# Side-chain requirements of a minibinder against a bacterial short-chain dehydrogenase

Target sequence: MSSLEDIDKLFEKVDLLKRNIDFLANVAGEGILGKPENISIDEFKEVLNNLVICRFYMCQHSGKRMLKRGKGSILNIGSLASTTALGRGHIAYSIAMGGVSQMTKELSTEWSSRGVRVNTIAPAQVLNDSLKERMEKDPELGKFFLGGIPAGRLANLMT

Starting binder sequence: MSLKFEFELIDEDIRVYKGDDFLLVEFRPSSSSSSSDFSDPDNDNSDPNIIIMPLEALDMVISALEILKDDYGDDDAEEILEVLKKVKKVI

The predicted pose of the binder on its target:
């Protein structure tokens, strides 16, 4: 999502189709990498706008419509950066992903009893592919990472 | 307005609207149709569903839905996943 105006236009078109919004997937927008001491505040604000504000606006628009029907699901694609420091200039991105994780929890808390589920999943592209395969083949390994590493931050984020 | 949608029909029940920034996938829930003695398309009591995602996110969304289905037992994710896999074969 590049702007709030583009989001408004998207939902105007969706409304014209007169269809039930059943599923929304939000994926991170443009991230800007920069060392904490060097990233400009304008770049930092841009990351927060693209990854947090616009994502919330998408959730708000879809959620309003899903709540009227009493059914729907929102998937926020997250990142390890929401619970783990990545370094290498990820300061703005990591803060934004932490915000997305908390947004998911808050929206799920408000909406689940009204039939709208909100979840975050960190896909394999953020995780090492070998680790992802091992976690998929060995559920106890996934529990080990969630239980023995900062609480439930890897691919967890369910309501 | 920067949203231009190319339309593509995947099969009888799935339509894809491909815009500059968004992919919209319209589908009819197959389970609602199969549970009725009355299958007249003009009398379908269920409007089609829409999936909304960023245009280039299809592979990533499929991967995330596989995690939800396989590791977290999310039954709703399975239906969406099957639809999106059909879309991926065409686009």
């Amino acid at each position: 999502m590049s702007s709030l105006e583009d989001i408004d236009k998207l939902f105007e078109k969706v409304d014209l189709l007169k269809r039930n919004i059943d599923f929304l997937a939000n994926v991170a927008g443009e991230g800007i990498l920069g060392k904490p001491e060097n990233i400009s505040i304008d770049e930092f604000k841009e990351v927060l706008n693209n990854l947090v504000i616009c994502r919330f606006y998408m959730c708000q628009h879809s959620g309003k419509r899903m709540l009227k029907r009493g059914k729907g699901s929102i998937l926020n694609i997250g990142s390890l950066a929401s619970t783990t420091a990545l370094g290498r200039g990820h300061i703005a991105y990591s803060i934004a992903m932490g915000g997305v994780s908390q947004m998911t929890k808050e929206l799920s808390t408000e909406w689940s009893s009204r039939g709208v589920r909100v979840n975050t999943i960190a896909p394999a592209q953020v995780l090492n592919d070998s680790l992802k395969e091992r976690m998929e083949k060995d559920p106890e390994l996934g529990k080990f990472f969630l239980g023995g590493i900062p609480a439930g931050r890897l691919a967890n984020l369910m309501t | 307005m920067s949203l231009k949608f190319e339309f593509e029909l995947i099969d009888e029940d799935i339509r894809v609207y491909k815009g500059d920034d968004f992919l919209l996938v319209e589908f009819r829930p197959s389970s609602s149709s199969s549970s009725s003695d009355f299958s007249d398309p003009d009398n379908d009591n269920s409007d089609p569903n829409i999936i909304i995602m960023p245009l280039e996110a299809l592979d990533m969304v499929i991967s995330a839905l596989e995690i939800l289905k396989d590791d977290y037992g999310d039954d709703d994710a399975e239906e969406i996943l099957e639809v999106l896999k059909k879309v991926k074969k065409v686009i």

The site on the target, a bacterial short-chain dehydrogenase, centres on a strand running from Phe23 to Ala25. The fourth strand of the 91-residue binder pairs with it through backbone hydrogen bonds. On one side, the binder's sheet meets a target helix bearing Leu10, Lys13, Val14 and Leu17, and a loop bearing Arg19 and Asp22. On the other, the binder's helices cover target Phe23, Leu75, Ile77 and Ile121, with Arg117 nearby.

All structures here are computed rather than measured, so every effect on binding is a prediction. Each candidate makes swaps in the baseline, the best binder so far.

## 1. Positions 2, 51 and 52

The first candidate has arginine in place of Ser2, which grazes target Asp6, and valine in place of both Ile51 and Ile52. On the pairing strand, Ile51 touches target Phe23, and Ile52 touches target Phe11, Ile21 and Leu24. Were the binder to take on these swaps, the predicted result would be a large loss of binding.

Val52 keeps the backbone hydrogen bonds but no longer reaches target Phe11 or Ile21, while Val51 keeps its partner and Arg2 finds none. An underfilled hydrophobic patch is a plausible cause.

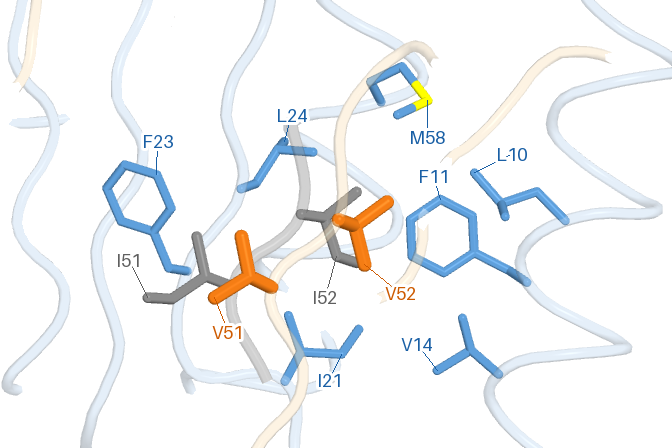
Valine in place of Ile51 and Ile52, with old side chains gray, new ones orange, and target residues, including Phe11, Ile21 and Phe23, blue. Only one of the repeated predictions is pictured each time, with dashes for its possible hydrogen bonds; the text follows the consensus of the predictions, so the two can differ.

## 2. Positions 22, 26 and 72

This candidate puts leucine in place of Phe22, proline in place of Glu26 and alanine in place of Tyr72. Phe22 contacts target Leu10 and Met58, Glu26 forms a salt bridge with target Arg19, and Tyr72 rests on target Met158. The combination greatly weakens predicted affinity.

Of these target partners, only Leu10 stays firmly engaged. Two aromatic rings are gone, and proline, lacking an amide hydrogen, may disturb the binder's third strand.

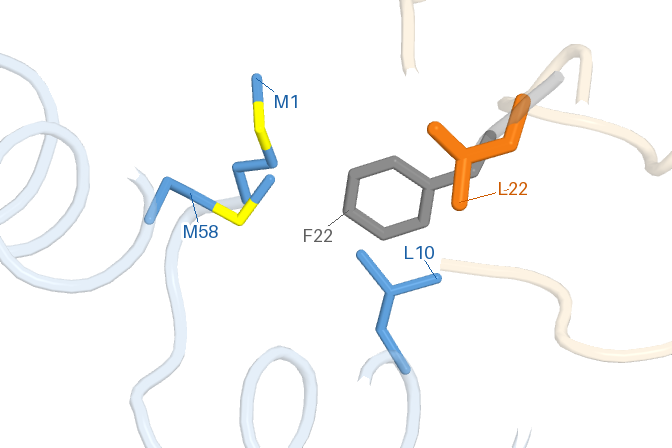
Leucine in place of Phe22, near target Leu10 and Met58.

## 3. Positions 3, 51 and 68

Alanine stands in place of Leu3, leucine in place of Ile51 and tyrosine in place of Leu68. The originals touch, respectively, target Lys9 and Leu10; Phe23; and Leu75 and Ile121. Versus the baseline, the candidate is predicted to bind worse.

Tyr68 hydrogen-bonds to target Arg117 and Asn119 but leaves both hydrophobic partners, possibly a poor exchange. Ala3 only skims the target, and Leu51 stays on target Phe23.

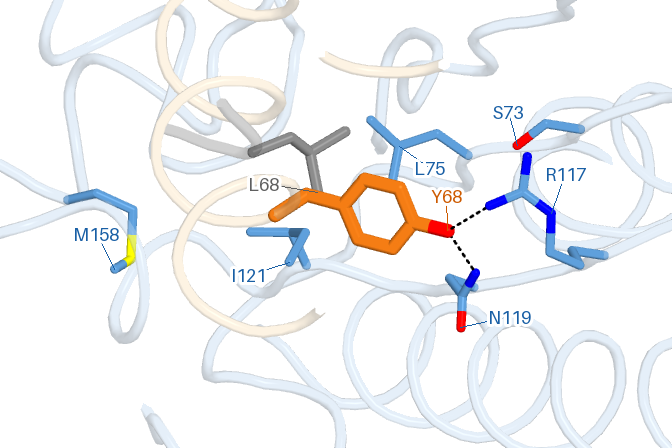
Tyrosine in place of Leu68, among target Leu75, Arg117, Asn119 and Ile121.

## 4. Positions 19, 26 and 49

Here aspartate appears in place of Gly19, valine in place of Glu26 and arginine in place of Asn49. Gly19 has no stable partner, Glu26 pairs with target Arg19, and Asn49 lies against target Asp22. After these swaps, the binder is predicted to hold the target more tightly than the baseline does, and all three are carried forward.

In a shifted pose, Asp19 forms a salt bridge with target Lys13, and Arg49 forms one with target Asp22. Together these may outweigh the bridge lost at position 26 and the arginine's closeness to target Arg69 and Lys71, though no single swap can be credited.

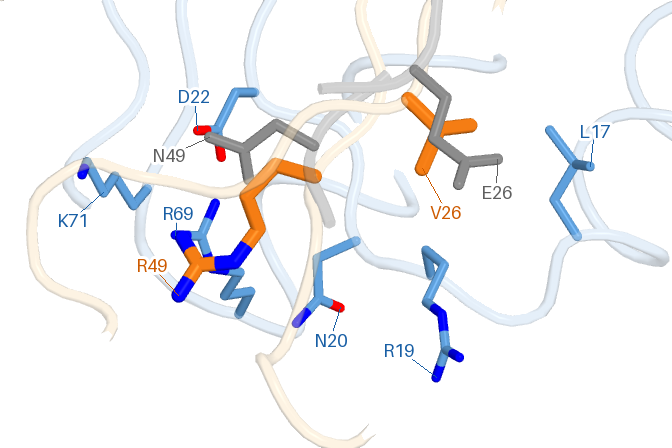
Arginine in place of Asn49 and valine in place of Glu26, near target Leu17, Arg19, Asp22 and Arg69.

## 5. Positions 49, 64 and 72

The swaps are tyrosine in place of Arg49, methionine in place of Ala64 and asparagine in place of Tyr72, whose target partners now include Asp22, Ile121 and Pro150, respectively. If they are applied, predicted binding falls sharply.

Tyr49 cannot form the salt bridge, and Asn72 loses contact. Met64 additionally reaches target Ile77, but the pose shifts, perhaps because the binder's first helix has little room for it.

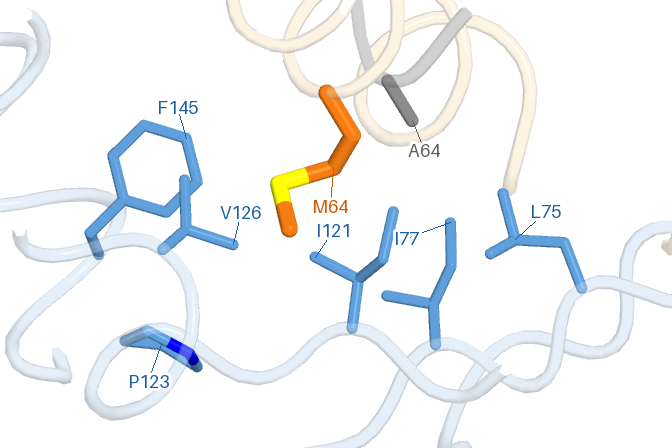
Methionine in place of Ala64, near target Ile77 and Ile121.

## 6. Positions 27, 67 and 72

This candidate has tyrosine in place of Phe27, valine in place of Ile67 and glutamine in place of Tyr72. Phe27 brushes target Asp22, Ile67 covers target Ile121 and Pro123, and Tyr72 meets target Pro150. Were the binder to adopt them, the expected result would be a loss of binding.

Tyr27 gains a hydrogen bond to target Asp22, but Val67 trades its partners for target Val126 and Gln72 disengages. Reduced packing along the helix probably outweighs the gain.

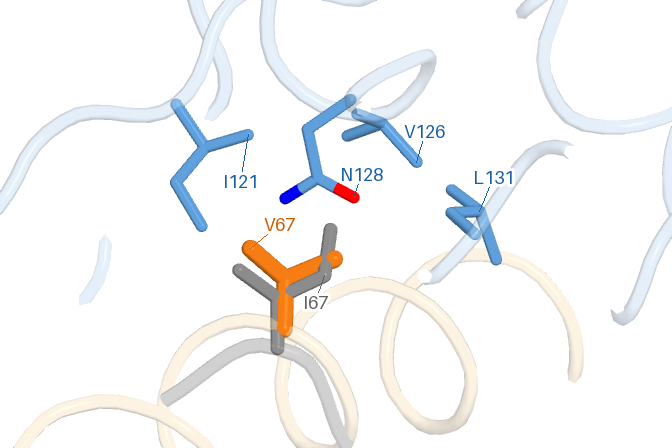
Valine in place of Ile67, near target Ile121 and Val126, with the old binder laid onto the new pose.

## 7. Position 72

Leucine in place of Tyr72 alone alters the residue resting on target Pro150. This swap weakens predicted affinity.

Leu72 only grazes target Asn119, and binder Asp76 switches its salt bridge from target Arg117 to Lys71. Like alanine, asparagine and glutamine, leucine misses the proline, suggesting that this contact needs the aromatic ring's reach and flat face.

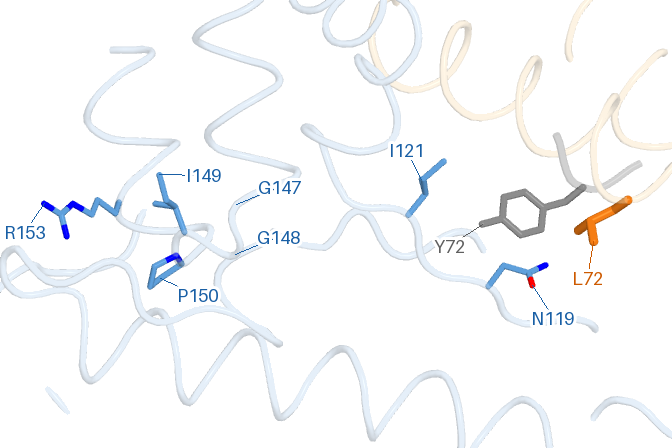
Leucine in place of Tyr72, near target Asn119 and Pro150.

## 8. Position 80

Methionine in place of Ile80 changes a second-helix contact with target Phe23. Versus the baseline, it is predicted to bind far worse.

Met80 still touches the ring, but packing elsewhere thins, including that of binder Ile50 against target Ile21. A flexible chain may brace the binder less well than branched isoleucine.

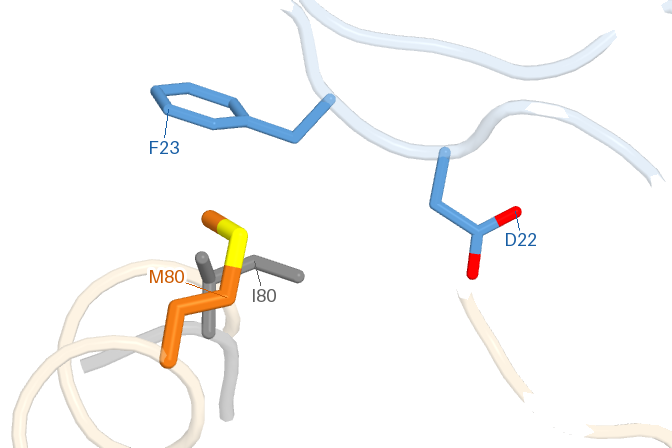
Methionine in place of Ile80, beside target Asp22 and Phe23.

## 9. Position 27

Lysine in place of Phe27 changes a third-strand residue in marginal contact with target Asp22. After this swap, the modelled binder holds the target far more loosely than the baseline does.

Lys27 forms no salt bridge, and binder Leu24 loses target Val14. So faint an original contact hardly explains the drop; the ring may instead support the binder's own fold.

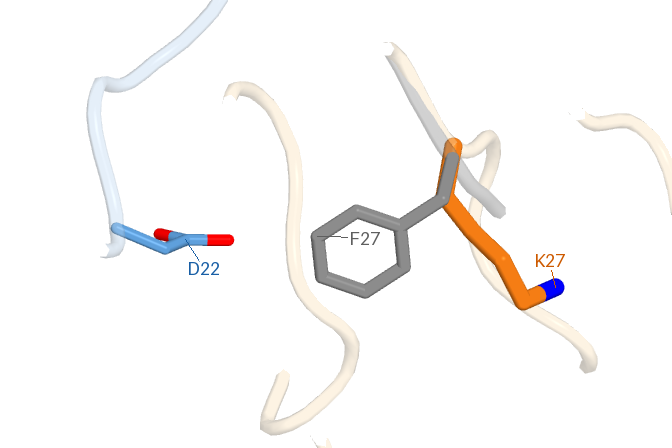
Lysine in place of Phe27, near target Asp22.

## 10. Position 76

Glutamate in place of Asp76 lengthens an acid paired with target Arg117. If it is applied, predicted binding stays about flat, and the baseline keeps aspartate.

The salt bridge persists, presumably because flexible side chains absorb the extra methylene group.

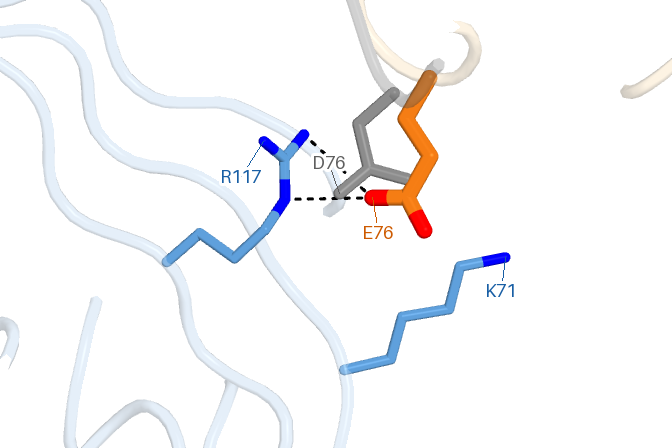
Glutamate in place of Asp76, near target Lys71 and Arg117.

## 11. Positions 48, 49 and 50

Tyrosine appears in place of Pro48, asparagine in place of Arg49 and tryptophan in place of Ile50. Pro48 touches target Arg19, Arg49 pairs with target Asp22, and Ile50 nestles against target Leu17 and Arg19 through Ile21. Were the binder to take these on, a large loss of binding would be expected.

Tyr48 makes scant contact, Asn49 lacks the salt bridge, and Trp50 loses target Ile21 and a backbone hydrogen bond to target Asn20. The bulky rings may distort the start of the strand pairing.

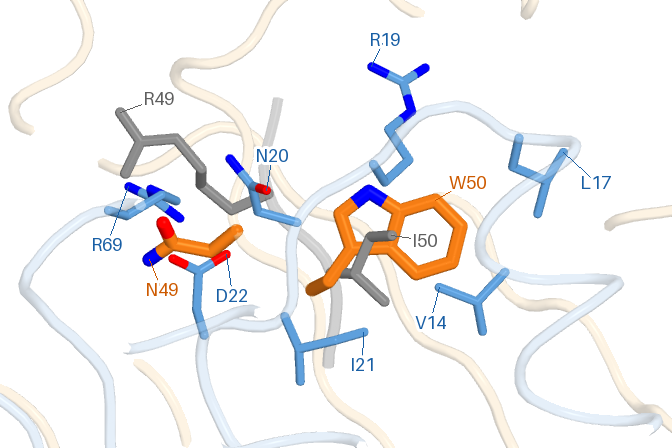
Tryptophan in place of Ile50 and asparagine in place of Arg49, along target Arg19 to Asp22.

## 12. Positions 5, 26 and 51

The candidate carries histidine in place of Phe5, alanine in place of Val26 and methionine in place of Ile51. Phe5 touches target Lys13 and Leu17, Val26 grazes the latter, and Ile51 meets target Phe23. These swaps leave predicted affinity about as it is and are not kept.

His5 disengages, Ala26 meets target Arg19, and Met51 retains its partner. Binder Leu3 takes up target Lys13, which may compensate for the missing phenylalanine.

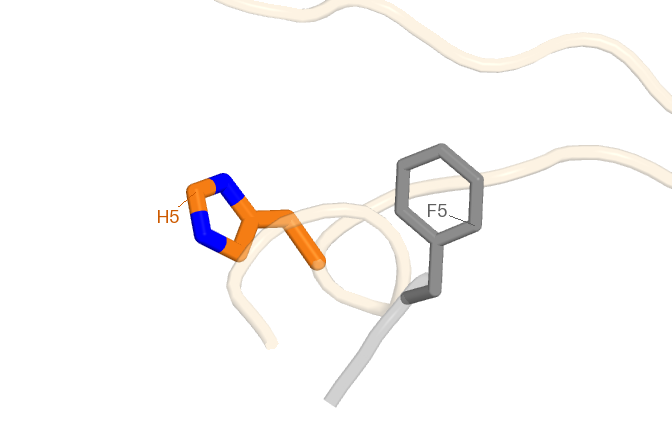
Histidine in place of Phe5, with the old binder laid onto the new pose and no target residue near enough to draw.

## 13. Positions 49, 57 and 73

Histidine stands in place of Arg49, leucine in place of Ala57 and glutamate in place of Gly73. Arg49 pairs with target Asp22, Ala57 touches target Val27, and Gly73 has no lasting contact. Versus the baseline, the candidate is computed to bind worse.

Leu57 and Glu73 gain no partners, while His49 reduces the salt bridge to a hydrogen bond. A mostly neutral histidine probably suits the target's aspartate less well.

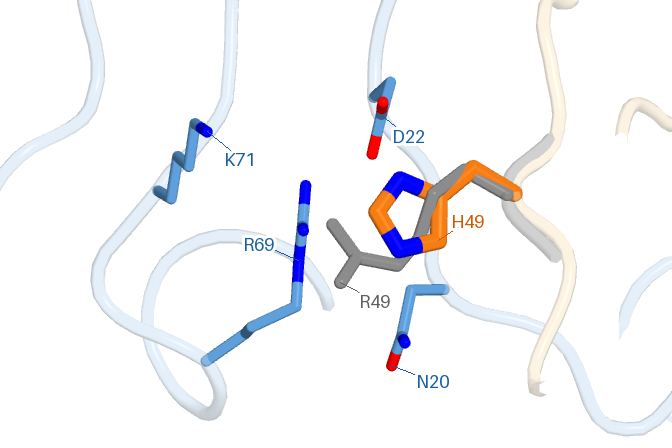
Histidine in place of Arg49, near target Asn20, Asp22 and Arg69.

## 14. Position 48

Alanine in place of Pro48 changes the loop residue lying against target Arg19, just before the pairing strand. After this swap, the binder is predicted to hold the target more tightly than the baseline does, and Ala48 is carried forward.

Ala48 keeps the same partner, and binder Met60 gains target Val27. The contacts explain little; removing proline's backbone constraint without adding bulk may let the loop settle.

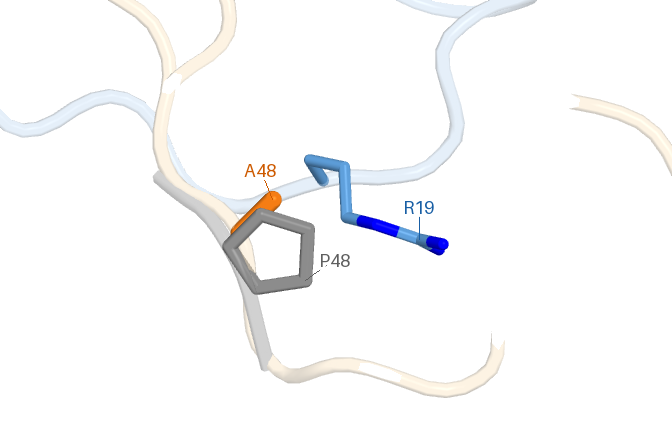
Alanine in place of Pro48, beside target Arg19.

## 15. Positions 51, 56 and 67

The swaps are asparagine in place of Ile51, lysine in place of Glu56 and valine in place of Ile67. Ile51 touches target Phe23, Glu56 has no stable partner, and Ile67 covers target Ile121 and Pro123. If they are applied, predicted binding goes down.

Asn51 sets a polar amide against the aromatic ring, Val67 makes only glancing contacts, and Lys56 remains unengaged. Poorer hydrophobic packing is the likely cost.

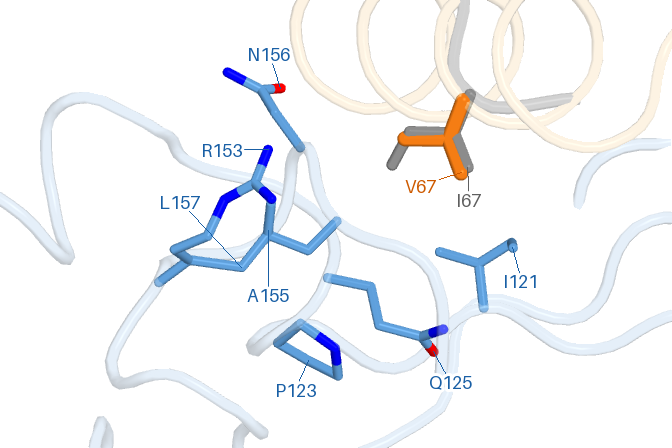
Valine in place of Ile67, near target Ile121, Pro123 and Gln125.

## 16. Positions 54, 63 and 68

This candidate has valine in place of Pro54, leucine in place of Ser63 and phenylalanine in place of Leu68. Pro54 rests on target Val27, Ser63 hydrogen-bonds to target Gln125, and Leu68 touches target Asn119 and Ile121. Were the binder to adopt them, the predicted loss of binding would be large.

No reliable pose emerges, so the new contacts are unknown. Crowding along the helix and a disturbed strand end are both conceivable.

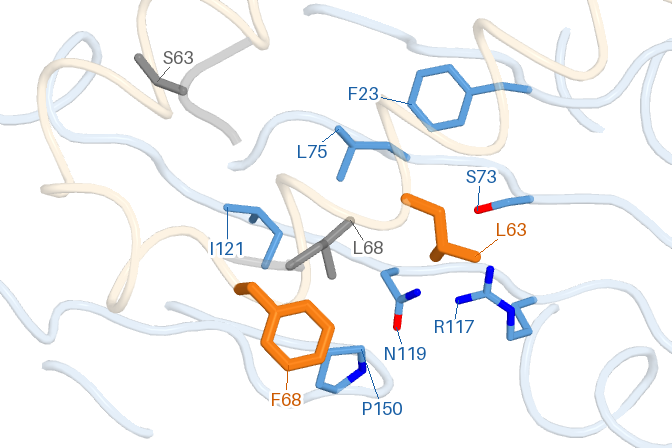
Phenylalanine in place of Leu68 and leucine in place of Ser63, laid onto the earlier pose, with target Leu75, Asn119 and Ile121.

## 17. Positions 1, 17 and 54

Glutamine appears in place of Met1, methionine in place of Tyr17 and valine in place of Pro54, which touch target Leu16, Leu17 and Val27, respectively. The combination greatly weakens computed affinity.

Again the binder cannot be placed with confidence. Both such candidates share Val54, hinting that proline shapes the end of the pairing strand, although neither isolates it.

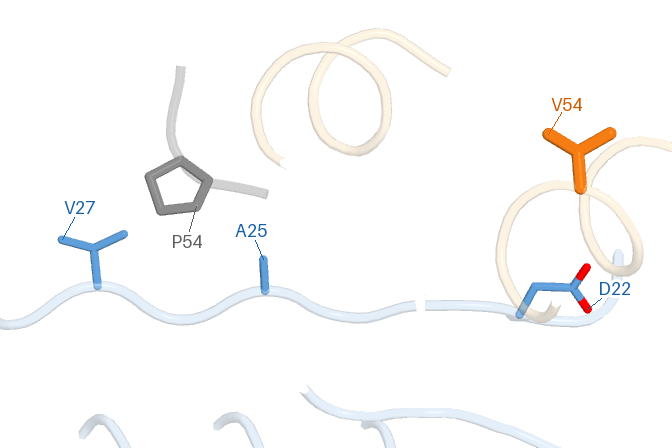
Valine in place of Pro54, laid onto the earlier pose, near target Ala25 and Val27.

## 18. Positions 48, 64 and 65

Leucine stands in place of Ala48, isoleucine in place of Ala64 and histidine in place of Leu65. Ala48 touches target Arg19, Ala64 meets target Ile121 and Pro123, and Leu65 lies on target Phe23. Versus the baseline, the candidate is predicted to bind far worse.

Leu48 and His65 keep their partners, while Ile64 reaches target Leu75 and Ile77 in a shifted pose. As with methionine, bulk at position 64 may displace the helix, and polar histidine may suit its surroundings poorly.

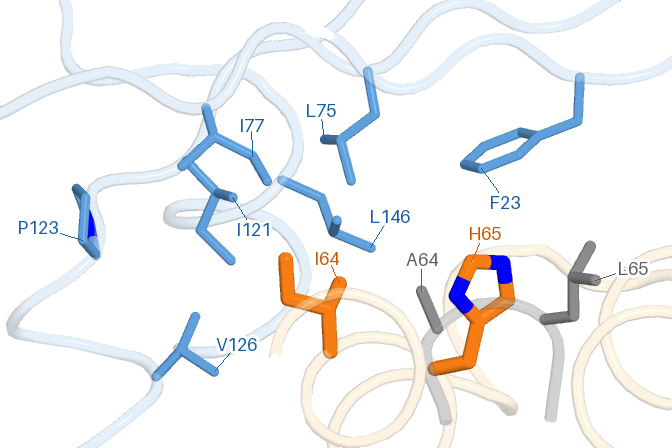
Isoleucine in place of Ala64 and histidine in place of Leu65, near target Phe23, Leu75, Ile77 and Ile121.

## What the predictions favor

The best design is candidate 14, with aspartate in place of Gly19, valine in place of Glu26, alanine in place of Pro48 and arginine in place of Asn49. It is predicted to bind far better than the starting design, with a confidently modelled interface.

Final binder sequence: MSLKFEFELIDEDIRVYKDDDFLLVVFRPSSSSSSSDFSDPDNDNSDARIIIMPLEALDMVISALEILKDDYGDDDAEEILEVLKKVKKVI

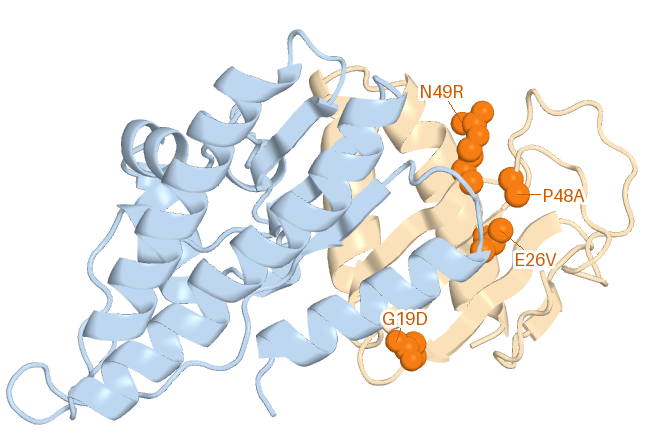
The final complex, with the target pale blue, the binder pale orange and side chains that differ from the start as orange spheres.

The predictions favor a strand paired with the target's and anchored by binder Ile50 and Ile52, with a hydrophobic residue between them, alanine at 48 and proline at 54. Around it they favor complementary charges: Asp19 for target Lys13, Arg49 for target Asp22, and either acid at 76 for target Arg117. On the binder's helices they favor a small Ala64, aliphatic Ile67 and Leu68 over target Ile121, aromatic Tyr72 against target Pro150, and branched Ile80 against target Phe23.

Single swaps argue against lysine at binder position 27, leucine at 72 and methionine at 80. Less directly, combined swaps argue against bulk at 48, 50, 64 and 68, shorter side chains at 52 and 67, and polar groups facing target Phe23.